Student: The target is a thioredoxin-dependent peroxiredoxin from Actinomycetes: MDGQRLEVGDKAPDFCLPDADGNEVCLKDLGRVLIYVYPAAMTPGCTTETCDFNAASEDFDTAGMKIVGLSPDSPEKLAKFRDKYDISFPLLSDPSKETLTAYGAFGEKKNYGKVVQGVIRSTFVVEADGTLSFARYNVRAKGHVNMVAGLLDVDLTEQPGA

The starting nanobody, numbered sequentially along its chain, is: QVQLVESGGGSVQAGGSLRLSCAASGYSSFVRVYGWFRQAPGKEREGVAALRRGKRITYYADSVKGRFTVSLDNAKNTVYLQMNSLKPEDTALYYCAASLRLPGGYLEPEGYAYWGQGTQVTVSA

Structure prediction before any mutation:
Amino acid sequence: MDGQRLEVGDKAPDFCLPDADGNEVCLKDLGRVLIYVYPAAMTPGCTTETCDFNAASEDFDTAGMKIVGLSPDSPEKLAKFRDKYDISFPLLSDPSKETLTAYGAFGEKKNYGKVVQGVIRSTFVVEADGTLSFARYNVRAKGHVNMVAGLLDVDLTEQPGA
Amino acid sequence: QVQLVESGGGSVQAGGSLRLSCAASGYSSFVRVYGWFRQAPGKEREGVAALRRGKRITYYADSVKGRFTVSLDNAKNTVYLQMNSLKPEDTALYYCAASLRLPGGYLEPEGYAYWGQGTQVTVSA
């Protein structure tokens, strides 16, 4: 729809958002970071994607890249999500959707042939200087982490099933 | 930017048990490894146990294997050290430590950037 989508080379929109415990997490403090956007905690696709990132998060860290999740869920719902699946990286809360919108990850999408407003499953990498180096919109949850690791040259210590 | 606060120290007779707690706050969601260290009077600080948060892998000094257990309550951001079958040689000031990275040595103090103030454990014969 209307292009507020980010492109590689753009200055990534800044943010400070609460994590699942209500602690403020600011982009400027993260260094090189992968931000994955998902529509809703506890749903099957979002759970698959988050658990896959969780299993790979040390490999991304070894490659010099932190992982954070971003959704409109409340910090309280994110805390339940983290605890149920033992997630070892921050899940950031954007209930107003201001940050999601600034990243182009909230807007018109199709759901069963209808146009609705919603969160667009996306993945971004922001470099330590604030520059966007990777952006993918409308990603599928299944297989996404393996595909992204390959594109970013991250060696996974345990490969997903062949 | 991680704050660590230990508690649960005290005095106990040999053969007894204590559980130490370490509450983490601030940027604790980024912690990769928690460590427990101890320093007895006149000795160097030594690694006791560590927990690699991903996959919950644990490491122990030989002197405490089978007696001590490190664990994490993710919901409370709290790391525990359960100390059983305590001996007088376990007497020390116990420190909680955290690293935002996987360190080269999990029981080496140099791998940890954040430290608590310590809690005293005294084991009498």
């Amino acid at each position: 729809m209307d292009g507020q989508r980010l492109e590689v080379g753009d200055k990534a929109p800044d943010f400070c958002l609460p994590d699942a415990d209500g602690n403020e997490v600011c982009l400027k403090d993260l260094g090189r970071v992968l931000i994955y956007v998902y529509p809703a905690a506890m749903t099957p696709g979002c759970t698959t994607e988050t658990c896959d990132f969780n299993a790979a998060s040390e490999d991304f860290d070894t490659a010099g890249m932190k992982i954070v999740g971003l959704s409109p869920d409340s910090p309280e719902k994110l805390a339940k999500f983290r605890d149920k699946y033992d997630i070892s990286f921050p899940l950031l809360s954007d209930p107003s959707k201001e940050t999601l919108t600034a990243y182009g990850a909230f807007g018109e999408k199709k759901n069963y042939g209808k146009v609705v407003q919603g969160v667009i499953r996306s993945t971004f990498v922001v470099e330590a200087d604030g520059t966007l180096s990777f952006a993918r919109y409308n990603v599928r949850a299944k297989g996404h982490v393996n595909m992204v690791a390959g594109l970013l040259d991250v060696d996974l210590t345990e490969q997903p099933g062949a | 930017q991680v704050q660590l606060v230990e508690s649960g120290g005290g005095s106990v007779q040999a053969g007894g048990s204590l559980r130490l707690s370490c509450a983490a706050s601030g940027y604790s969601s980024f912690v990769r490894v928690y460590g427990w260290f101890r320093q007895a009077p006149g000795k160097e600080r030594e690694g006791v146990a560590a927990l690699r948060r991903g996959k919950r892998i644990t490491y122990y000094a030989d002197s405490v294997k089978g007696r001590f257990t490190v664990s994490l309550d993710n919901a409370k951001n709290t790391v525990y050290l359960q100390m059983n079958s305590l001996k007088p040689e376990d007497t020390a000031l116990y420190y909680c430590a955290a690293s935002l990275r996987l360190p080269g040595g999990y029981l080496e103090p140099e791998g940890y950037a954040y430290w608590g103030q310590g809690t005293q454990v005294t084991v009498s014969a």

Tutor: Every structure and outcome here is computed, and none comes from a binding measurement.

Student: Does the nanobody's F30M/R32P mutant bind more tightly than the starting design?

Tutor: No, predicted binding is far weaker. In the binder's CDR1, F30 rests against target L30, K66, V68 and P90, while R32 hydrogen-bonds to target S57 and forms a salt bridge with D61. The mutant cannot be placed reliably. Losing the ring, losing the charge or constraining the loop with proline could each be responsible. The start remains the working design.

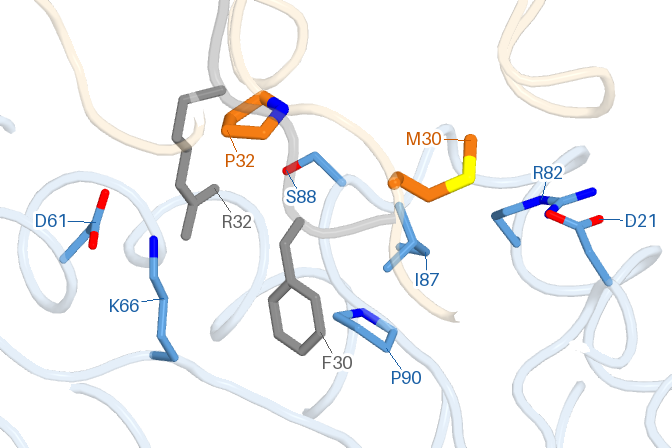
F30M/R32P overlaid on the earlier pose, with old side chains gray, new ones orange and target residues, including D61, K66 and P90, blue. Here and below, any dashes link polar atoms that lie close in one sampled model; some don't hold up in repeat predictions, and the text doesn't count them.

Student: Is S29P/L102I likely to harm binding?

Tutor: Yes, it is predicted to be very harmful, and is dropped. Binder S29 hydrogen-bonds to target D19 and touches P90, while L102 in CDR3 lies against target E58. No dependable arrangement emerges after the swaps, and their effects cannot be separated.

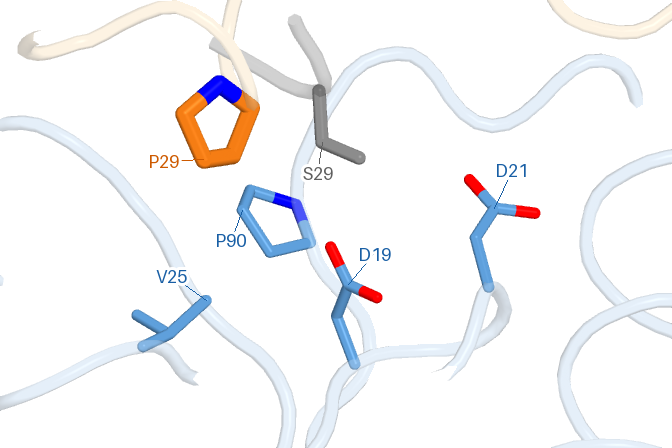
S29P beside target D19, D21, V25 and P90.

Student: Would G54A hurt the binder's grip?

Tutor: No, it improves the predicted grip and joins the working design. Glycine at this CDR2 position only grazes target E58, whereas alanine settles against it, and binder R53 gains a hydrogen bond to the backbone of target S88. The added methyl group may fill a small gap while steadying the loop.

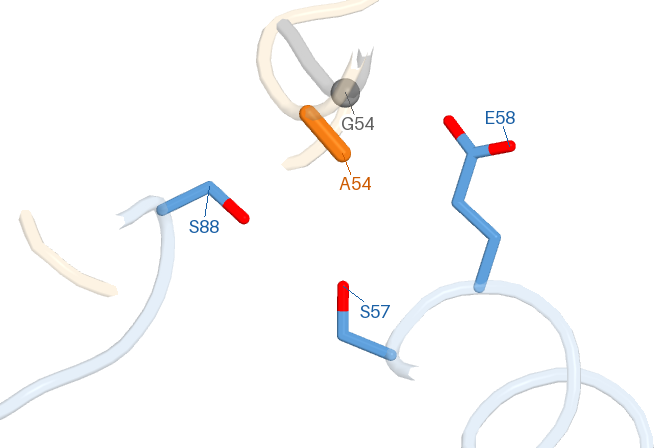
G54A with target S57, E58 and S88.

Student: Would A54N/S99R hurt how the binder sticks?

Tutor: Yes, it's predicted to hurt, so the pair is set aside. The asparagine keeps contact with target E58 and adds hydrogen bonds to the target's N54, S57 and S88. However, binder R53 and N74 lose their bonds to the target backbone, and binder R32 no longer nestles against target D61. Position 99 in CDR3 has no lasting contact before or after. New hydrogen bonds need not repay what is disturbed around them.

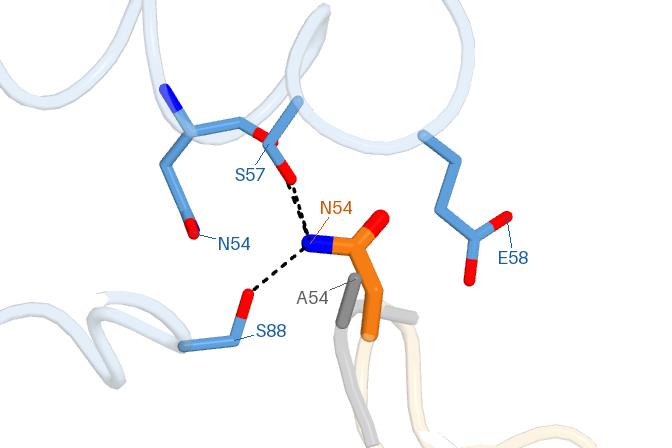
The binder's A54N among target N54, S57, E58 and S88.

Student: In the model, does R53G tighten or loosen the complex?

Tutor: It loosens the modelled complex greatly, so R53 stays. This CDR2 arginine leans on target S88 and bonds to its backbone, and with glycine the binder finds no convincing position. Removing the side chain probably costs an anchor and may also make the loop floppier.

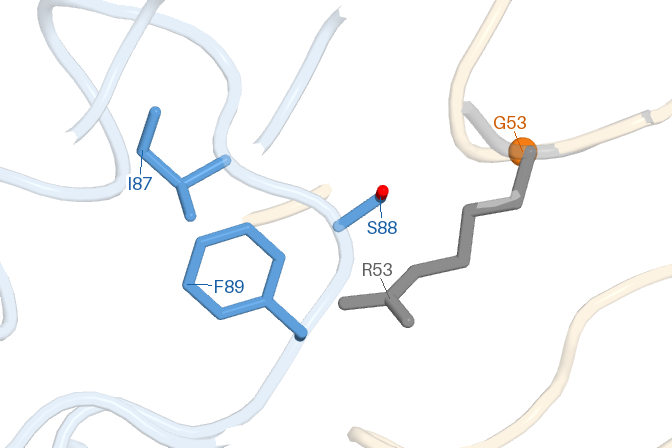
R53G superimposed on the earlier pose, near target I87, S88 and F89.

Student: Does R53V/A54K bind more tightly or more loosely than the working design?

Tutor: Far more loosely, by prediction, and neither swap is kept. Valine's side chain cannot hydrogen-bond and only brushes target D86 and S88. The lysine touches target A55 and E58, bonding to the A55 backbone. CDR1 contacts shift too: some packing is exchanged, and the bonds to target N23 and D19 disappear. Either swap could drive this.

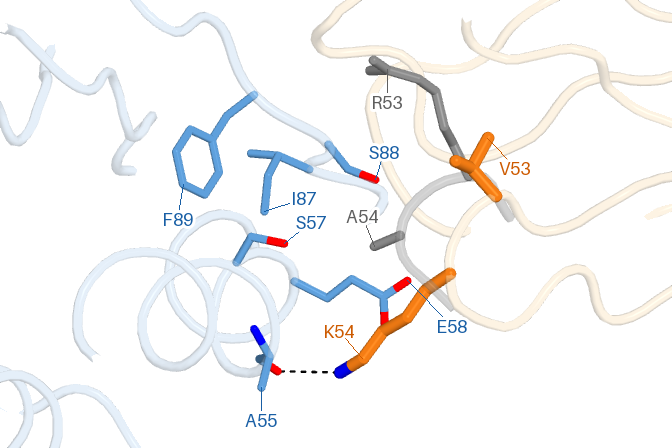
R53V/A54K with target A55, E58, I87 and S88.

Student: Does the R32Q mutant bind more tightly than the working design?

Tutor: No, computed binding is weaker, so the working design is unchanged. The binder's arginine pairs with target D61 and hydrogen-bonds to S57 and the backbone of S88. Glutamine, shorter and neutral, merely rests against D61, so those lost polar links plausibly explain the decline.

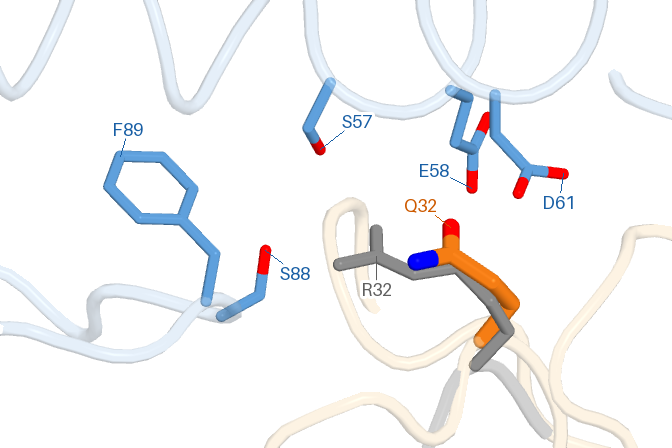
R32Q facing target S57, D61 and S88.

Student: Is R52Y likely to be harmful?

Tutor: Yes, severe harm is predicted, and it is discarded. R52 in CDR2 forms a salt bridge with target E58, and with tyrosine the binder's placement becomes uncertain. A bulky neutral ring is presumably a poor substitute beside that carboxylate.

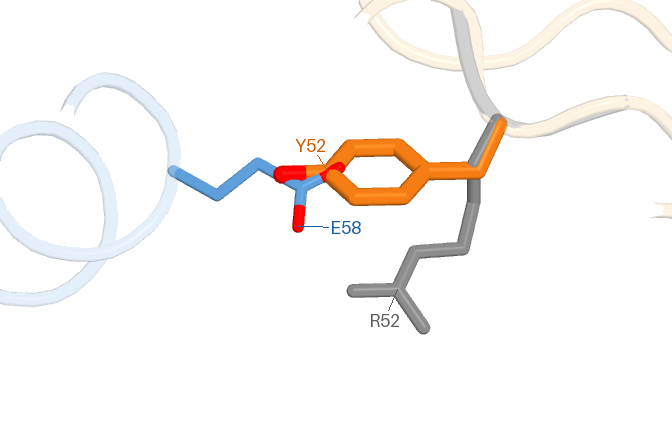
R52Y laid over the earlier pose, beside target E58.

Student: Would G26N weaken the binder's hold?

Tutor: Yes, the expected hold is weaker, so glycine stays. The backbone of G26 in CDR1 hydrogen-bonds to target N23, while asparagine makes no consistent contact. Glycine may permit a backbone shape that this bond needs.

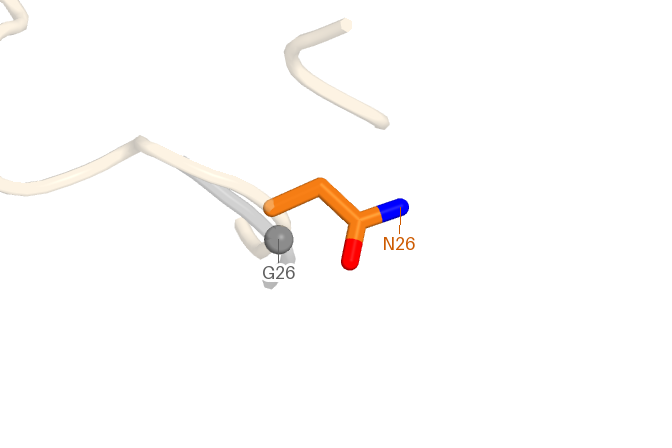
G26N, with no target residue near enough to draw.

Student: Would S29R/F30H hurt how the binder sticks?

Tutor: Yes, it's predicted to hurt badly, and is left behind. In the working design, S29 bonds to target D19, and F30 sits on a hydrophobic patch of target V25, L30, V68 and P90. The mutant has no trustworthy bound arrangement. Arginine may crowd the site, and the more polar histidine may suit the patch poorly, but neither is isolated here.

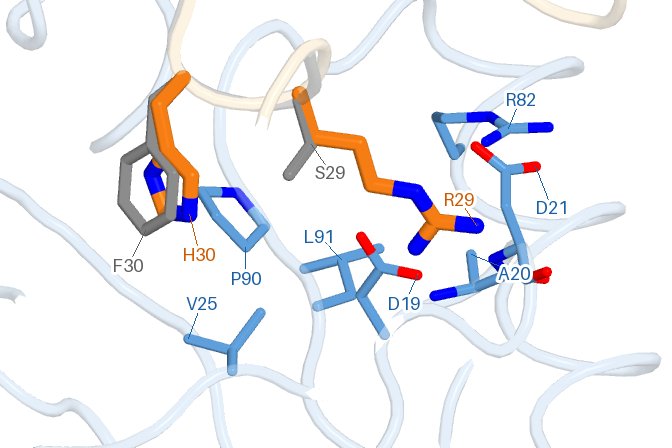
S29R/F30H overlaid on the earlier pose, near target D19, V25 and P90.

Student: Does L102P tighten or loosen the modelled complex?

Tutor: It loosens it sharply in the model, so leucine is retained. Binder L102 lies along target E58, whereas proline only skims target D61. Proline has less reach and restricts the backbone, and either could spoil the fit of CDR3.

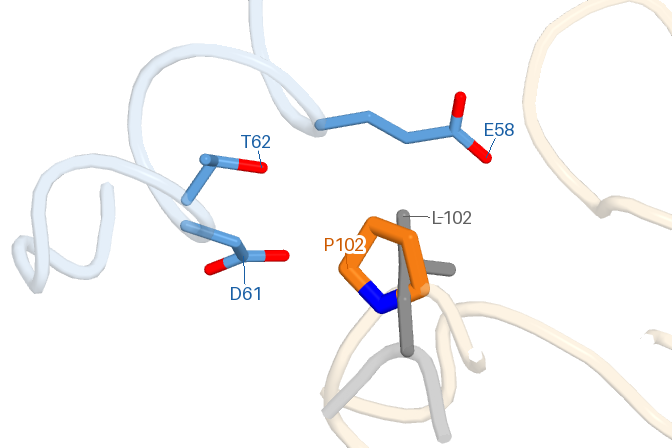
L102P with target E58, D61 and T62.

Student: Does S29G/R32Q bind more tightly or more loosely than the working design?

Tutor: More tightly, the prediction says, and both swaps join G54A in the working design. Glycine gives up the bond to target D19 and makes only glancing contact with S88, F89 and P90. Glutamine again rests on target D61 without arginine's polar links. Elsewhere, binder Y27 gains contact with target V25, binder R101 forms a salt bridge with D61, and the backbone of binder L102 bonds to D61, although binder L100 loses its bond to target K66.

Since R32Q alone is unfavorable, the gain points to S29G, at least alongside glutamine. Removing the serine side chain may let the loops reseat, with CDR3 taking over the pairing with D61.

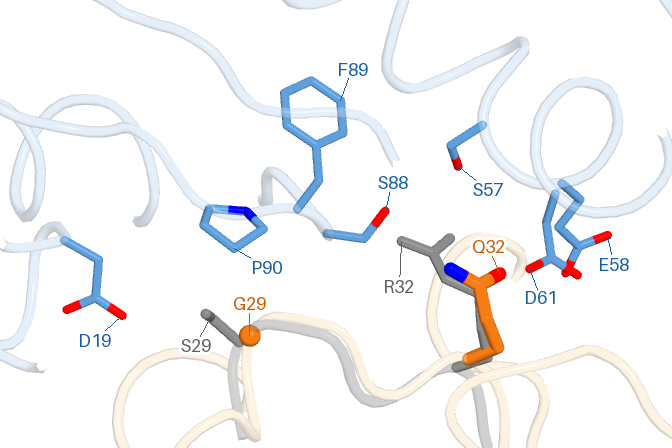
S29G/R32Q with target D19, S57, D61 and P90.

Student: Does S99R alone bind more tightly than this working design?

Tutor: Yes, predicted binding is tighter, and the swap is carried forward. Neither serine nor arginine at this CDR3 position touches the target consistently, so contacts do not explain the gain. Longer-range attraction to the acidic surface is one possibility. This also suggests that asparagine is the liability in A54N/S99R, though the backgrounds differ.

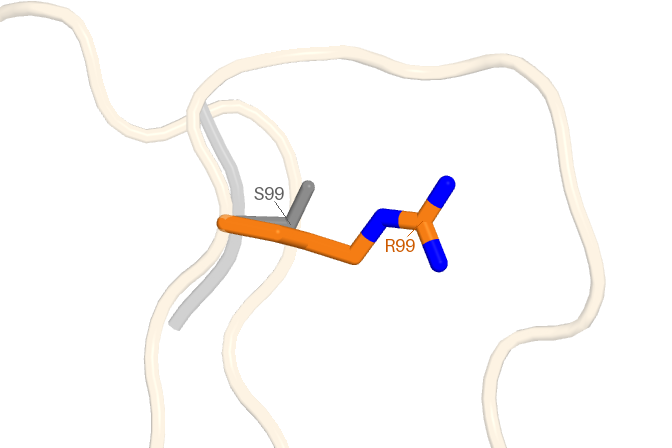
S99R, with no target residue within drawing distance.

Student: Is G29T likely to harm binding?

Tutor: Yes, the predicted harm is large, so G29 stays. Like glycine, threonine only grazes target S88, F89 and P90, adding a faint touch on D19. But binder Y27 loses its contact with target V25 and its bond to the backbone of target C26. A branched side chain may push CDR1 out of position, which fits glycine's advantage over serine.

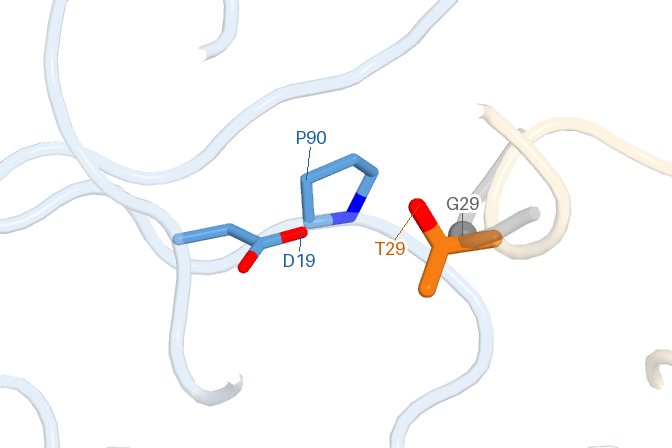
G29T beside target D19 and P90.

Student: Would R52K hurt the binder's grip?

Tutor: Yes, it greatly weakens the computed grip, and arginine is kept. Lysine preserves the charge that pairs with target E58, yet the mutant cannot be positioned with any certainty. Taken with R52Y, this suggests that the site needs arginine's reach or its flat, hydrogen-bonding guanidinium group.

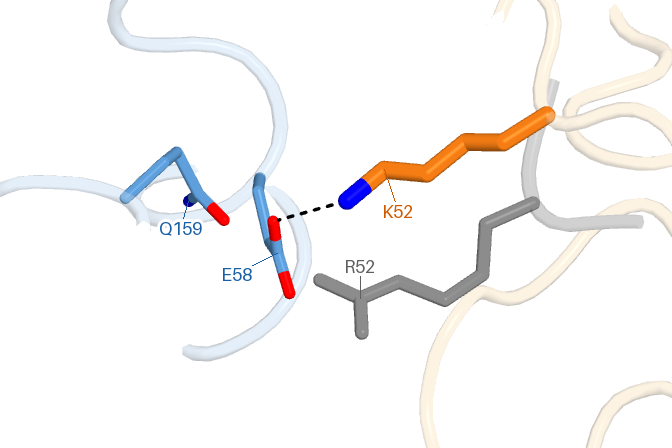
R52K with target E58 and Q159.

Student: Which design comes out best overall?

Tutor: The one carrying S29G/R32Q/G54A/S99R, with a confidently modelled interface and far better predicted binding than the start: QVQLVESGGGSVQAGGSLRLSCAASGYSGFVQVYGWFRQAPGKEREGVAALRRAKRITYYADSVKGRFTVSLDNAKNTVYLQMNSLKPEDTALYYCAARLRLPGGYLEPEGYAYWGQGTQVTVSA

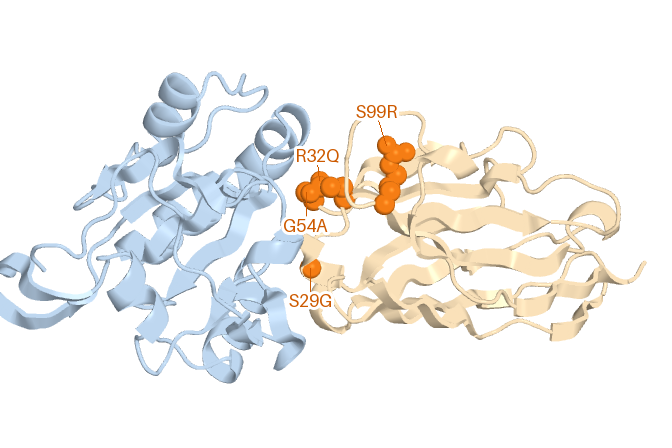
The whole final complex, with the target pale blue, the binder pale orange and side chains that differ from the start as orange spheres.

Student: What does this target want from a binder?

Tutor: The predictions favor a hydrophobic anchor combined with positive partners for the target's acidic residues. In CDR1, F30 covers target V25, L30, V68 and P90, though it is never swapped alone, and Y27 engages target V25, C26 and D29. Glycine is preferred at binder positions 26 and 29, apparently helping that loop to seat.

In CDR2, they favor arginine at 52 for target E58, arginine at 53 for target S88, and a small alanine at 54. In CDR3, they favor leucine at 102 against target E58 and arginine at 99, despite its lack of steady contact. Binder R101 pairs with target D61, and glutamine at binder position 32 is accommodated alongside G29 without being a gain by itself.

Binder K55 and R56 add salt bridges to target E158 and D86, and framework N74 and N77 hydrogen-bond to target D86 and D21, though no mutant probes these.

The predictions argue against replacing binder R52, even with lysine, stripping R53, enlarging positions 26 or 29, or putting proline at 102. More tentatively, since those swaps come in pairs, they also discourage proline in CDR1 and larger side chains at 54.